# Side-chain substitutions in a minibinder against redox-active disulfide protein 2

The site considered here, on bacterial redox-active disulfide protein 2, posed a problem of mixed chemistry. Nonpolar side chains lay beside loops with exposed backbone groups and near a positively charged lysine. A binder had to cover the greasy surface without leaving buried polar groups unpaired. Every structure and effect reported below came from computation rather than measurement.

Target sequence: MIQVKILGTGCAKCNQLADAVKALIAADSIVAEVEKVEDIQKIMSYNVLSTPALVVDGEVRASGRVPSADELRSLLSPKAKGCCCKGSSGSSCC

Starting binder, 91 residues: SPNFPEEVIKEVLDNGIIAALYAMKKKKKADPEEFEREFRRFARIKAREALRDYYGEEPSDKDIDDARDQAMELFREMRDELMKILEKLIN

Folding the sequences together gives this model.
């Protein structure tokens, strides 16, 4: 189960990100837990400089913007984005 | 007051606070006057960005300053609470 945290104090972009993530989880039937973190002290513990911020399994994946639906799908994918692809070589992971 | 959308002013306020807290944490200082000075500086930067994003064009210096000043009023209402958070972040 994916642990998703959306860091933000309730700004418009923070709500957009939350809505987009929840919509994508529902549409793709992703097994995830979504939490909004609105406490400034907790937000600061992630060392982010801007909100909204997307945290997936404890890792900040985006900040200061609302990613597109396609980008969110990639950011919420825990295994498809591993150590894959460093360059143009076709023999690496992917 | 000027006709800036509440969402723009809240974006300026919230991101100004986050940036100012980060800067004050890095300095390891809990001085209220410096905190307000840092917020004022970052709020202008965030106002320019938020207005540009919302309207799709470069805002005037007057609009930037007006949006920052509206956020400053809200910041001052919250400053004492934010100082408590800053003190915890430093310690």
């Amino acid at each position: 189960m994916i642990q998703v945290k959306i860091l933000g104090t309730g700004c418009a972009k923070c709500n957009q990100l939350a809505d987009a993530v929840k919509a994508l989880i529902a549409a793709d039937s992703i097994v995830a837990e979504v939490e909004k973190v609105e406490d400034i002290q907790k937000i600061m513990s992630y060392n982010v400089l801007s909100t909204p911020a997307l945290v997936v399994d404890g890792e900040v994946r985006a900040s200061g913007r609302v990613p597109s639906a396609d980008e969110l799908r990639s950011l919420l994918s825990p295994k498809a984005k591993g150590c894959c692809c460093k360059g143009s070589s076709g023999s690496s992971c992917c | 007051s000027p006709n800036f959308p509440e969402e723009v002013i809240k974006e300026v306020l919230d991101n100004g606070i986050i940036a100012a807290l980060y800067a004050m944490k890095k300095k390891k200082k809990a001085d209220p006057e410096e905190f307000e000075r840092e917020f004022r500086r970052f709020a202008r930067i965030k106002a320019r960005e938020a207005l540009r994003d919302y309207y799709g064009e470069e805002p005037s210096d007057k609009d930037i300053d007006d949006a920052r000043d509206q956020a400053m009023e809200l910041f001052r209402e919250m400053r004492d609470e934010l100082m408590k958070i800053l003190e915890k972040l430093i310690n």

At the start, the binder's first helix supplied most of the interface, running from target T9 and K13 past T51 to L49 and M44. Its second helix placed D53 against target K13, and its third reached target I40, Q41 and M44. In each round, a script made substitutions in the reference, meaning the best design so far, and the variant was compared with it.

## Round 1: A19I+L21I+K25R

A19I+L21I+K25R came out about level with the starting design in the prediction. Binder I19 only grazed target L49, as alanine had, and I21 took over the leucine's packing against target M44. R25 made no steady contact. Elsewhere, binder E7 gained contacts with target C11, A12 and N15, while binder L89 left target M44. Gains and losses may have cancelled, and the reference was unchanged.

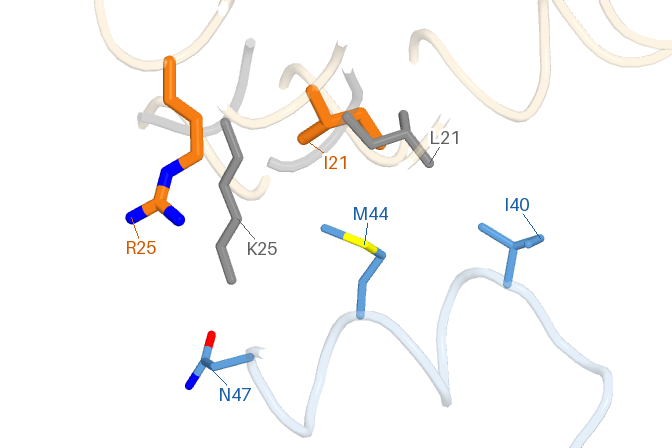
L21I and K25R near target I40, M44 and N47, with old side chains gray, new ones orange and target residues blue. In every panel, a dashed line is a polar contact in that particular model; a bond that most other predictions lack is treated as absent in the text.

## Round 2: K10R+Y22W

The prediction put K10R+Y22W ahead. In the binder's first helix, Y22 had rested against target L49 alone, whereas W22 also covered M44 and N47 and hydrogen-bonded to the V48 backbone. An indole offers a broad face and an NH donor, a plausible match for nonpolar surface bordered by backbone. R10 lay against target C11, giving up the lysine's contact with G10 and its hydrogen bond to the T9 backbone. Both substitutions were carried forward, their separate contributions unknown.

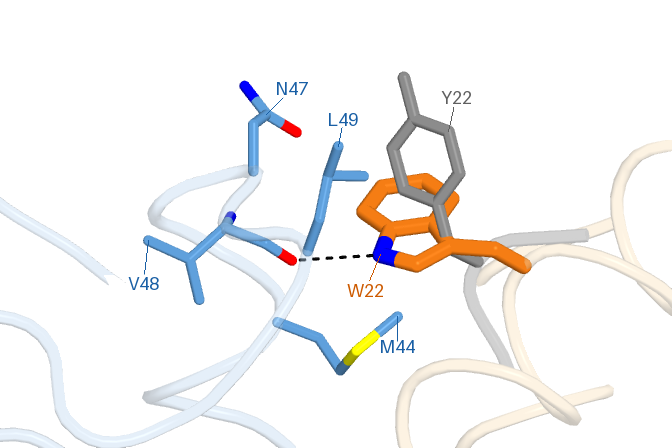
Y22W beside target M44, N47, V48 and L49.

## Round 3: R10K+I18L+D53R

R10K+I18L+D53R came out behind in the prediction. Binder K10 still touched target C11, and L18 kept the isoleucine's contacts with target M44, L49 and S50, although binder E11 lost its packing on C11. The clearest change was at binder position 53, where a salt bridge to target K13 gave way to neighboring positive charges. Repulsion was the likeliest cost.

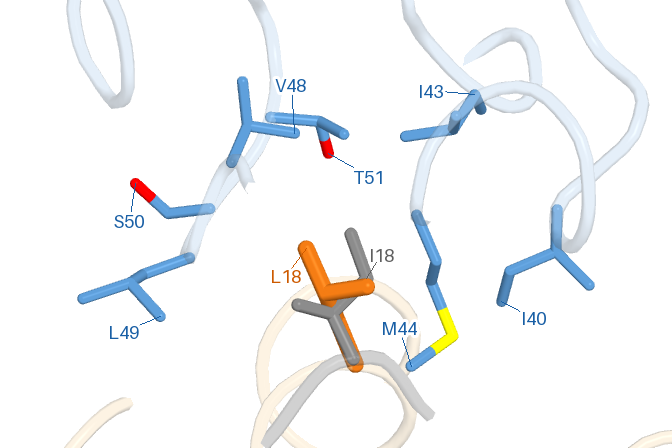
I18L among target residues including M44, L49 and S50.

## Round 4: D14L+A19Q+K46W

With D14L+A19Q+K46W, the design moved far ahead in the prediction. Binder L14 gave up the aspartate's packing and hydrogen bond with target T9 and settled against T51, perhaps avoiding the cost of burying a charge. Binder positions 19 and 46 had made no steady contact. Now the Q19 amide reached the backbone of target L49, and W46, on the second helix, lay against target S50. All three engaged the same target loop and entered the reference together, so none could take sole credit.

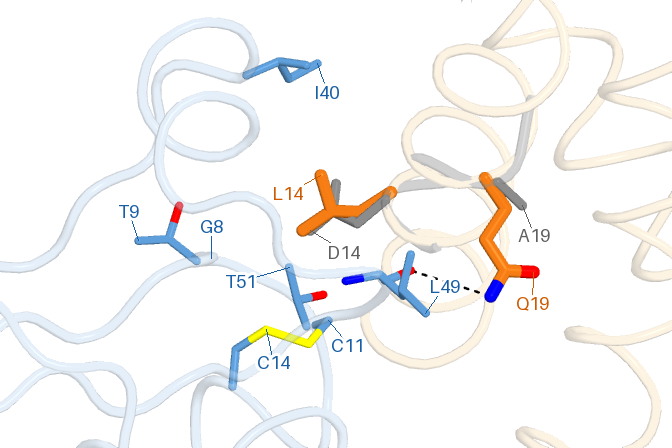
D14L and A19Q with target residues including T9, L49 and T51.

## Round 5: E7F+L21W

E7F+L21W fell far behind in the prediction. Binder E7 had packed against target C11 and A12, with hydrogen bonds to the A12 backbone and to target N15; F7 held none of these. W21 stayed on target M44 and bonded to N47, but the pose shifted. Binder L13 and L14 found new contacts, while binder E11 lost its salt bridge to target K13 and binder N15 its bond to the target T51 backbone. Either ring could have upset the polar contacts.

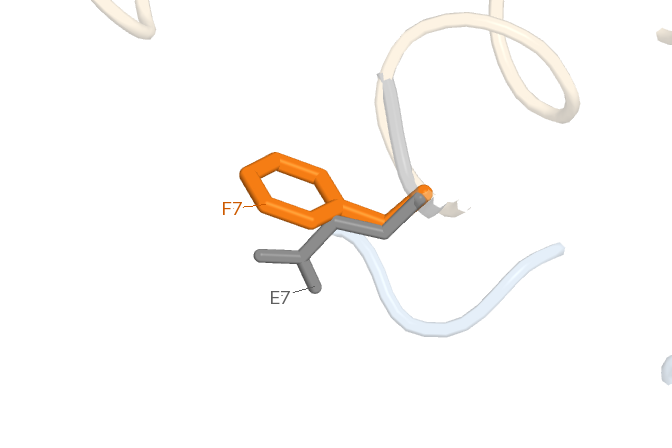
E7F, with the old binder laid onto the new pose and no target residue close enough to draw.

## Round 6: L21F+L89I

The pair L21F+L89I finished behind the reference in the prediction. Both binder positions remained against target M44, and F21 also reached I40. However, binder I85, on the third helix, lost its own contact with target I40. The larger ring may have displaced existing packing, or the β-branched I89 may have fitted less well.

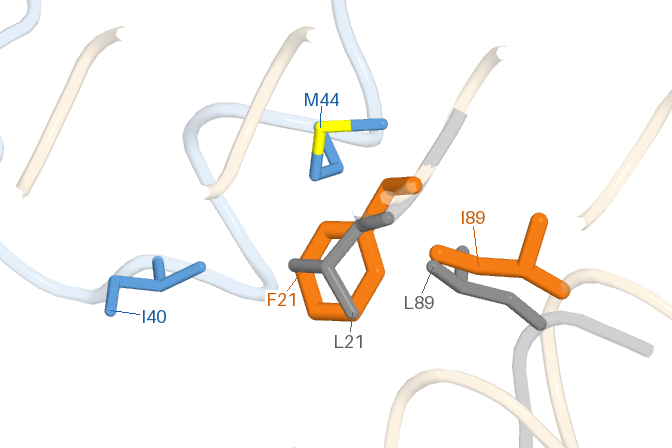
L21F and L89I next to target I40 and M44.

## Round 7: L14D+Q19A+W22Y

Restoring three starting residues, L14D+Q19A+W22Y left the design far behind in the prediction. Binder D14 returned from target T51 to T9, and A19 could not make the glutamine's bond to the target L49 backbone. Y22 kept contact with target M44 and L49 and the bond to V48, but lost N47. Binder R10 and W46, both still present, were evidently not enough to maintain the earlier gains.

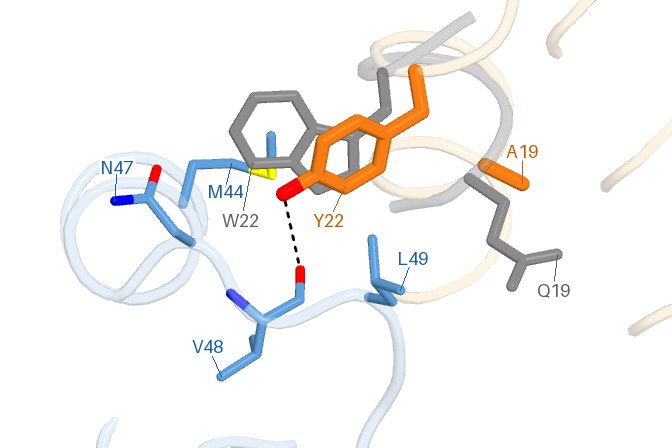
W22Y and Q19A near target M44, N47, V48 and L49.

## Round 8: W22Q+K29R+K88D

For W22Q+K29R+K88D, the prediction was a place behind the reference. Binder Q22 preserved the hydrogen bond to the target V48 backbone and touched M44 and L49, but not N47. R29, in a binder loop, stayed clear of the target. D88 gained a hydrogen bond to target Q41, which the lysine had only brushed. This suggested that the indole's surface mattered beyond its hydrogen bond.

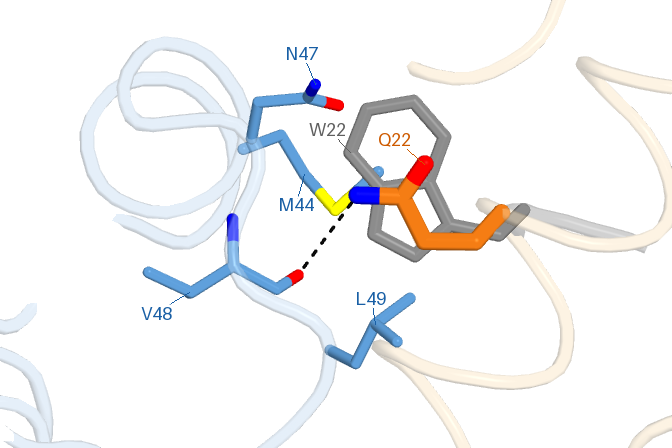
W22Q beside target M44, N47, V48 and L49.

## Round 9: E7W+L82Q

E7W+L82Q came out far behind in the prediction. The complex could not be placed with confidence, so no new contacts could be read. Binder E7 had engaged target C11, A12 and N15, whereas L82 had scarcely reached target I40. As in round 5, an aromatic residue at position 7 accompanied a large loss, though a polar Q82 might also have disturbed the binder's own helix packing.

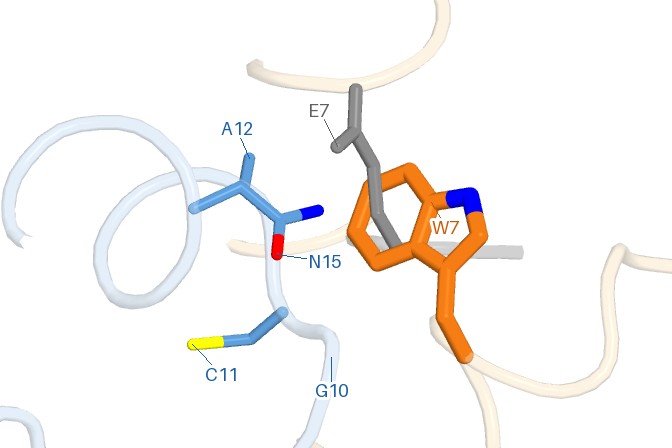
E7W with target G10, C11, A12 and N15.

## Round 10: E11K+N15D

The prediction placed E11K+N15D far behind. Binder E11 had formed a salt bridge with target K13 and hydrogen bonds to the A12 and K13 backbone. A carboxylate suits the free NH groups at the start of a helix; lysine cannot accept their bonds, and K11 bonded instead to the target T51 backbone. Binder D15 retained the asparagine's bonds to T51 but lost target S50. Extra packing by binder L14 on target G8, T9 and I43 did not compensate.

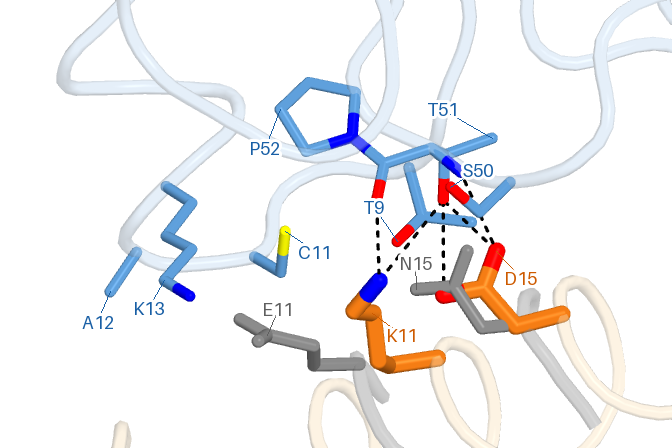
E11K and N15D near target A12, K13, S50 and T51.

## Round 11: D53A+L89Y

D53A+L89Y also landed far behind in the prediction. Binder Y89 lay against target M44 much as leucine had, but A53 made no steady contact. Target K13 lost its salt bridge to that position and to binder E11 as well. The two acids may have held the lysine jointly, although a cost from the tyrosine's bulk could not be excluded.

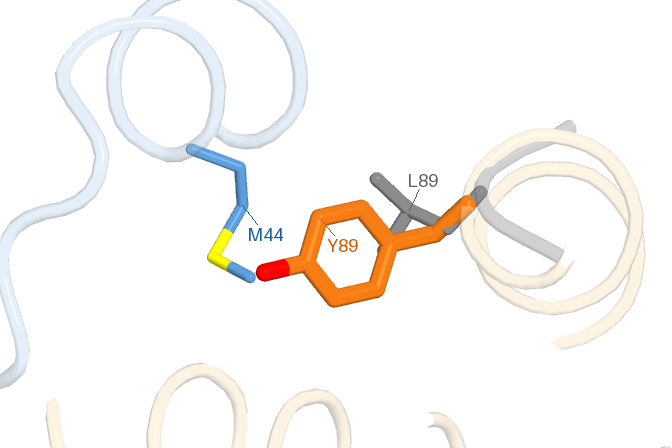
L89Y against target M44.

## Round 12: L21W+L89Y

Combining L21W+L89Y sent the design far behind in the prediction. Both binder leucines had rested on target M44. W21 stayed there and bonded to N47, while Y89 moved to target N47 and the S45 backbone. The pose shifted, as it had with W21 before. Binder R10, L13 and L14 gained contacts, but E7 lost target A12, and E11 lost target C11 and the K13 salt bridge. Crowding around M44 plausibly disturbed the other end of the interface.

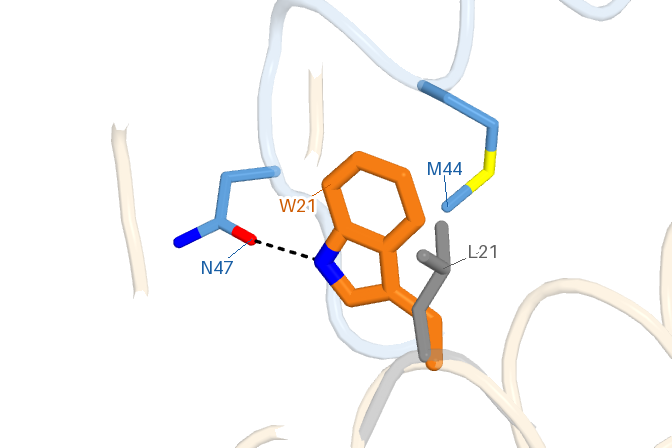
L21W near target M44 and N47, with the old binder laid onto the new pose.

## Round 13: K27A+D63N

K27A+D63N came out ahead in the prediction, and both substitutions joined the reference. Neither binder position, 27 in the first helix or 63 in the third, touched the target steadily before or after. Each substitution removed a charge, and alanine generally favors helices, but the contacts did not explain the gain.

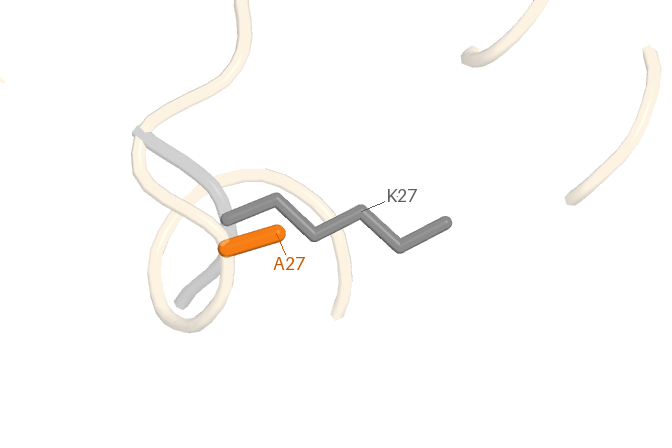
K27A, with no target residue close enough to draw.

## Round 14: E33D+I64V

The prediction had E33D+I64V roughly even with the reference, which was retained. Each substitution shortened a side chain by one carbon while preserving its character. These positions, in the binder's second and third helices, made no steady target contact in either form, consistent with the lack of effect.

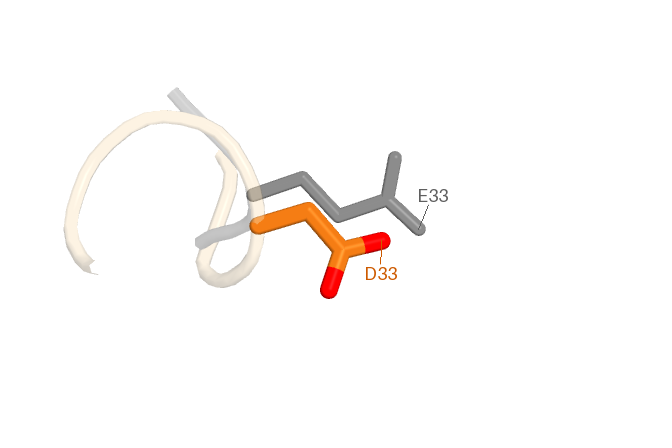
E33D, with no target residue near enough to be shown.

## Round 15: E11I+D53N

E11I+D53N dropped far behind in the prediction. No reliable pose emerged. The substitutions removed both binder carboxylates that had paired with target K13, and isoleucine could not accept the glutamate's hydrogen bonds from the target A12 and K13 backbone. Asparagine kept roughly the aspartate's shape but not its charge. The loss of this acidic anchor was a reasonable explanation.

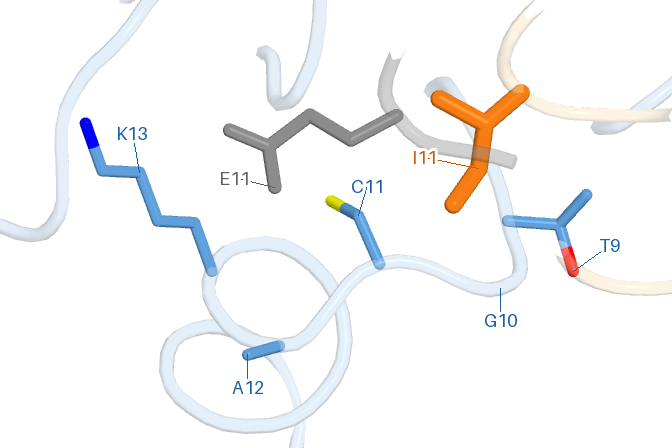
E11I with target residues including C11, A12 and K13.

## Round 16: I17V+W22Y+M78Y

In the prediction, I17V+W22Y+M78Y ended far behind. The shorter binder V17 only skimmed target I40, where isoleucine had packed, and Y78 lost the methionine's faint contact with it. Y22 kept the tryptophan's partners and added bonds to the target M44 and N47 backbone. Farther away, binder E7 lost its hydrogen bonds to target A12 and N15, and R10 left target G10. Local gains apparently did not offset looser packing and these distant losses.

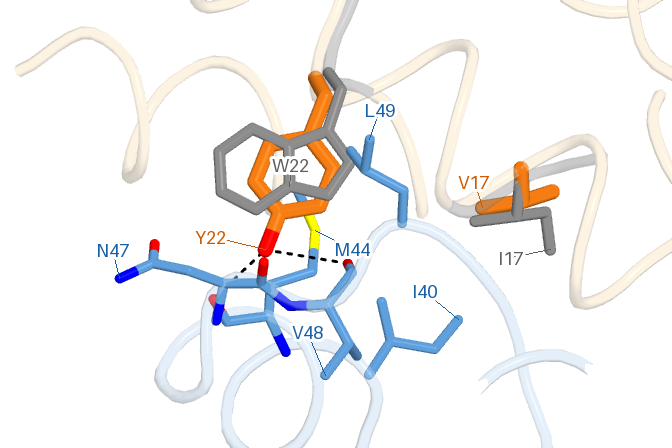
W22Y and I17V near target I40, M44, N47, V48 and L49.

## Round 17: D53W+I85W

D53W+I85W was far behind the reference in the prediction. Binder W53 spread over target A12, K13 and Q16 but could not form the aspartate's salt bridge, and binder E11 lost its own to K13. W85 exchanged contact with target I40 for M44 and hydrogen-bonded to Q41, while binder R10 gained a bond to the target T9 backbone. Added aromatic surface seemed a poor replacement for charge pairing.

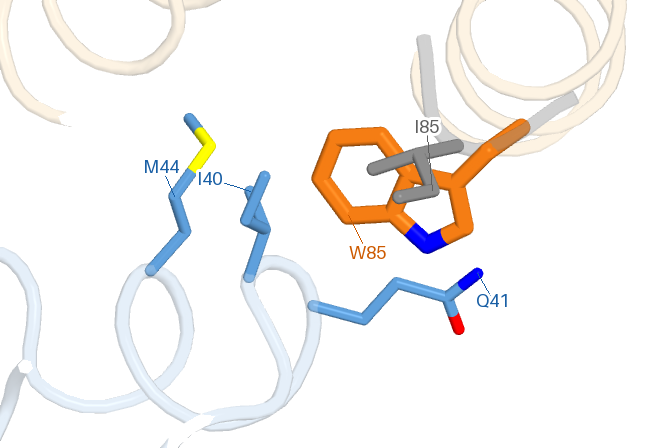
I85W beside target I40, Q41 and M44.

## The resulting design

The best design was the reference from round 13, carrying K10R+D14L+A19Q+Y22W+K27A+K46W+D63N. It came out far ahead of the start in the prediction, with a confidently modelled interface.

Final binder: SPNFPEEVIREVLLNGIIQALWAMKKAKKADPEEFEREFRRFARIWAREALRDYYGEEPSDKNIDDARDQAMELFREMRDELMKILEKLIN

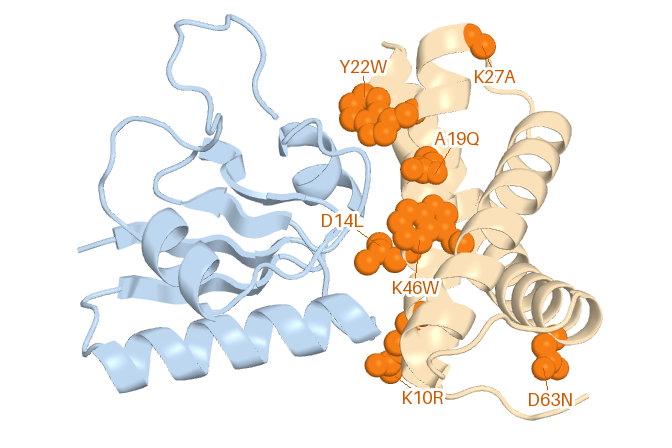
The final complex, with the target pale blue, the binder pale orange and side chains that differ from the start as orange spheres.

## What the target asked of a binder

Because substitutions were always made in groups, these preferences were inferences. Around target K13, the predictions favored acids at binder positions 11 and 53; every variant lacking either came out behind. They also favored binder E7 beside target A12 and N15, with R10 adjoining target G10.

Along the target loop from N47 to T51, the predictions favored packing combined with backbone hydrogen bonds. Binder L14 and W46 covered target T51 and S50, the amides of binder N15 and Q19 bonded to the backbone, and W22 provided both a broad surface and a bond to target V48.

Over target I40 and M44, they favored medium-sized aliphatic side chains, as in binder I17, I18, L21, I85 and L89. The changes to avoid were aromatic rings at binder positions 7, 21, 85 and 89, smaller residues in place of W22, and any neutralization or reversal of the charges facing target K13.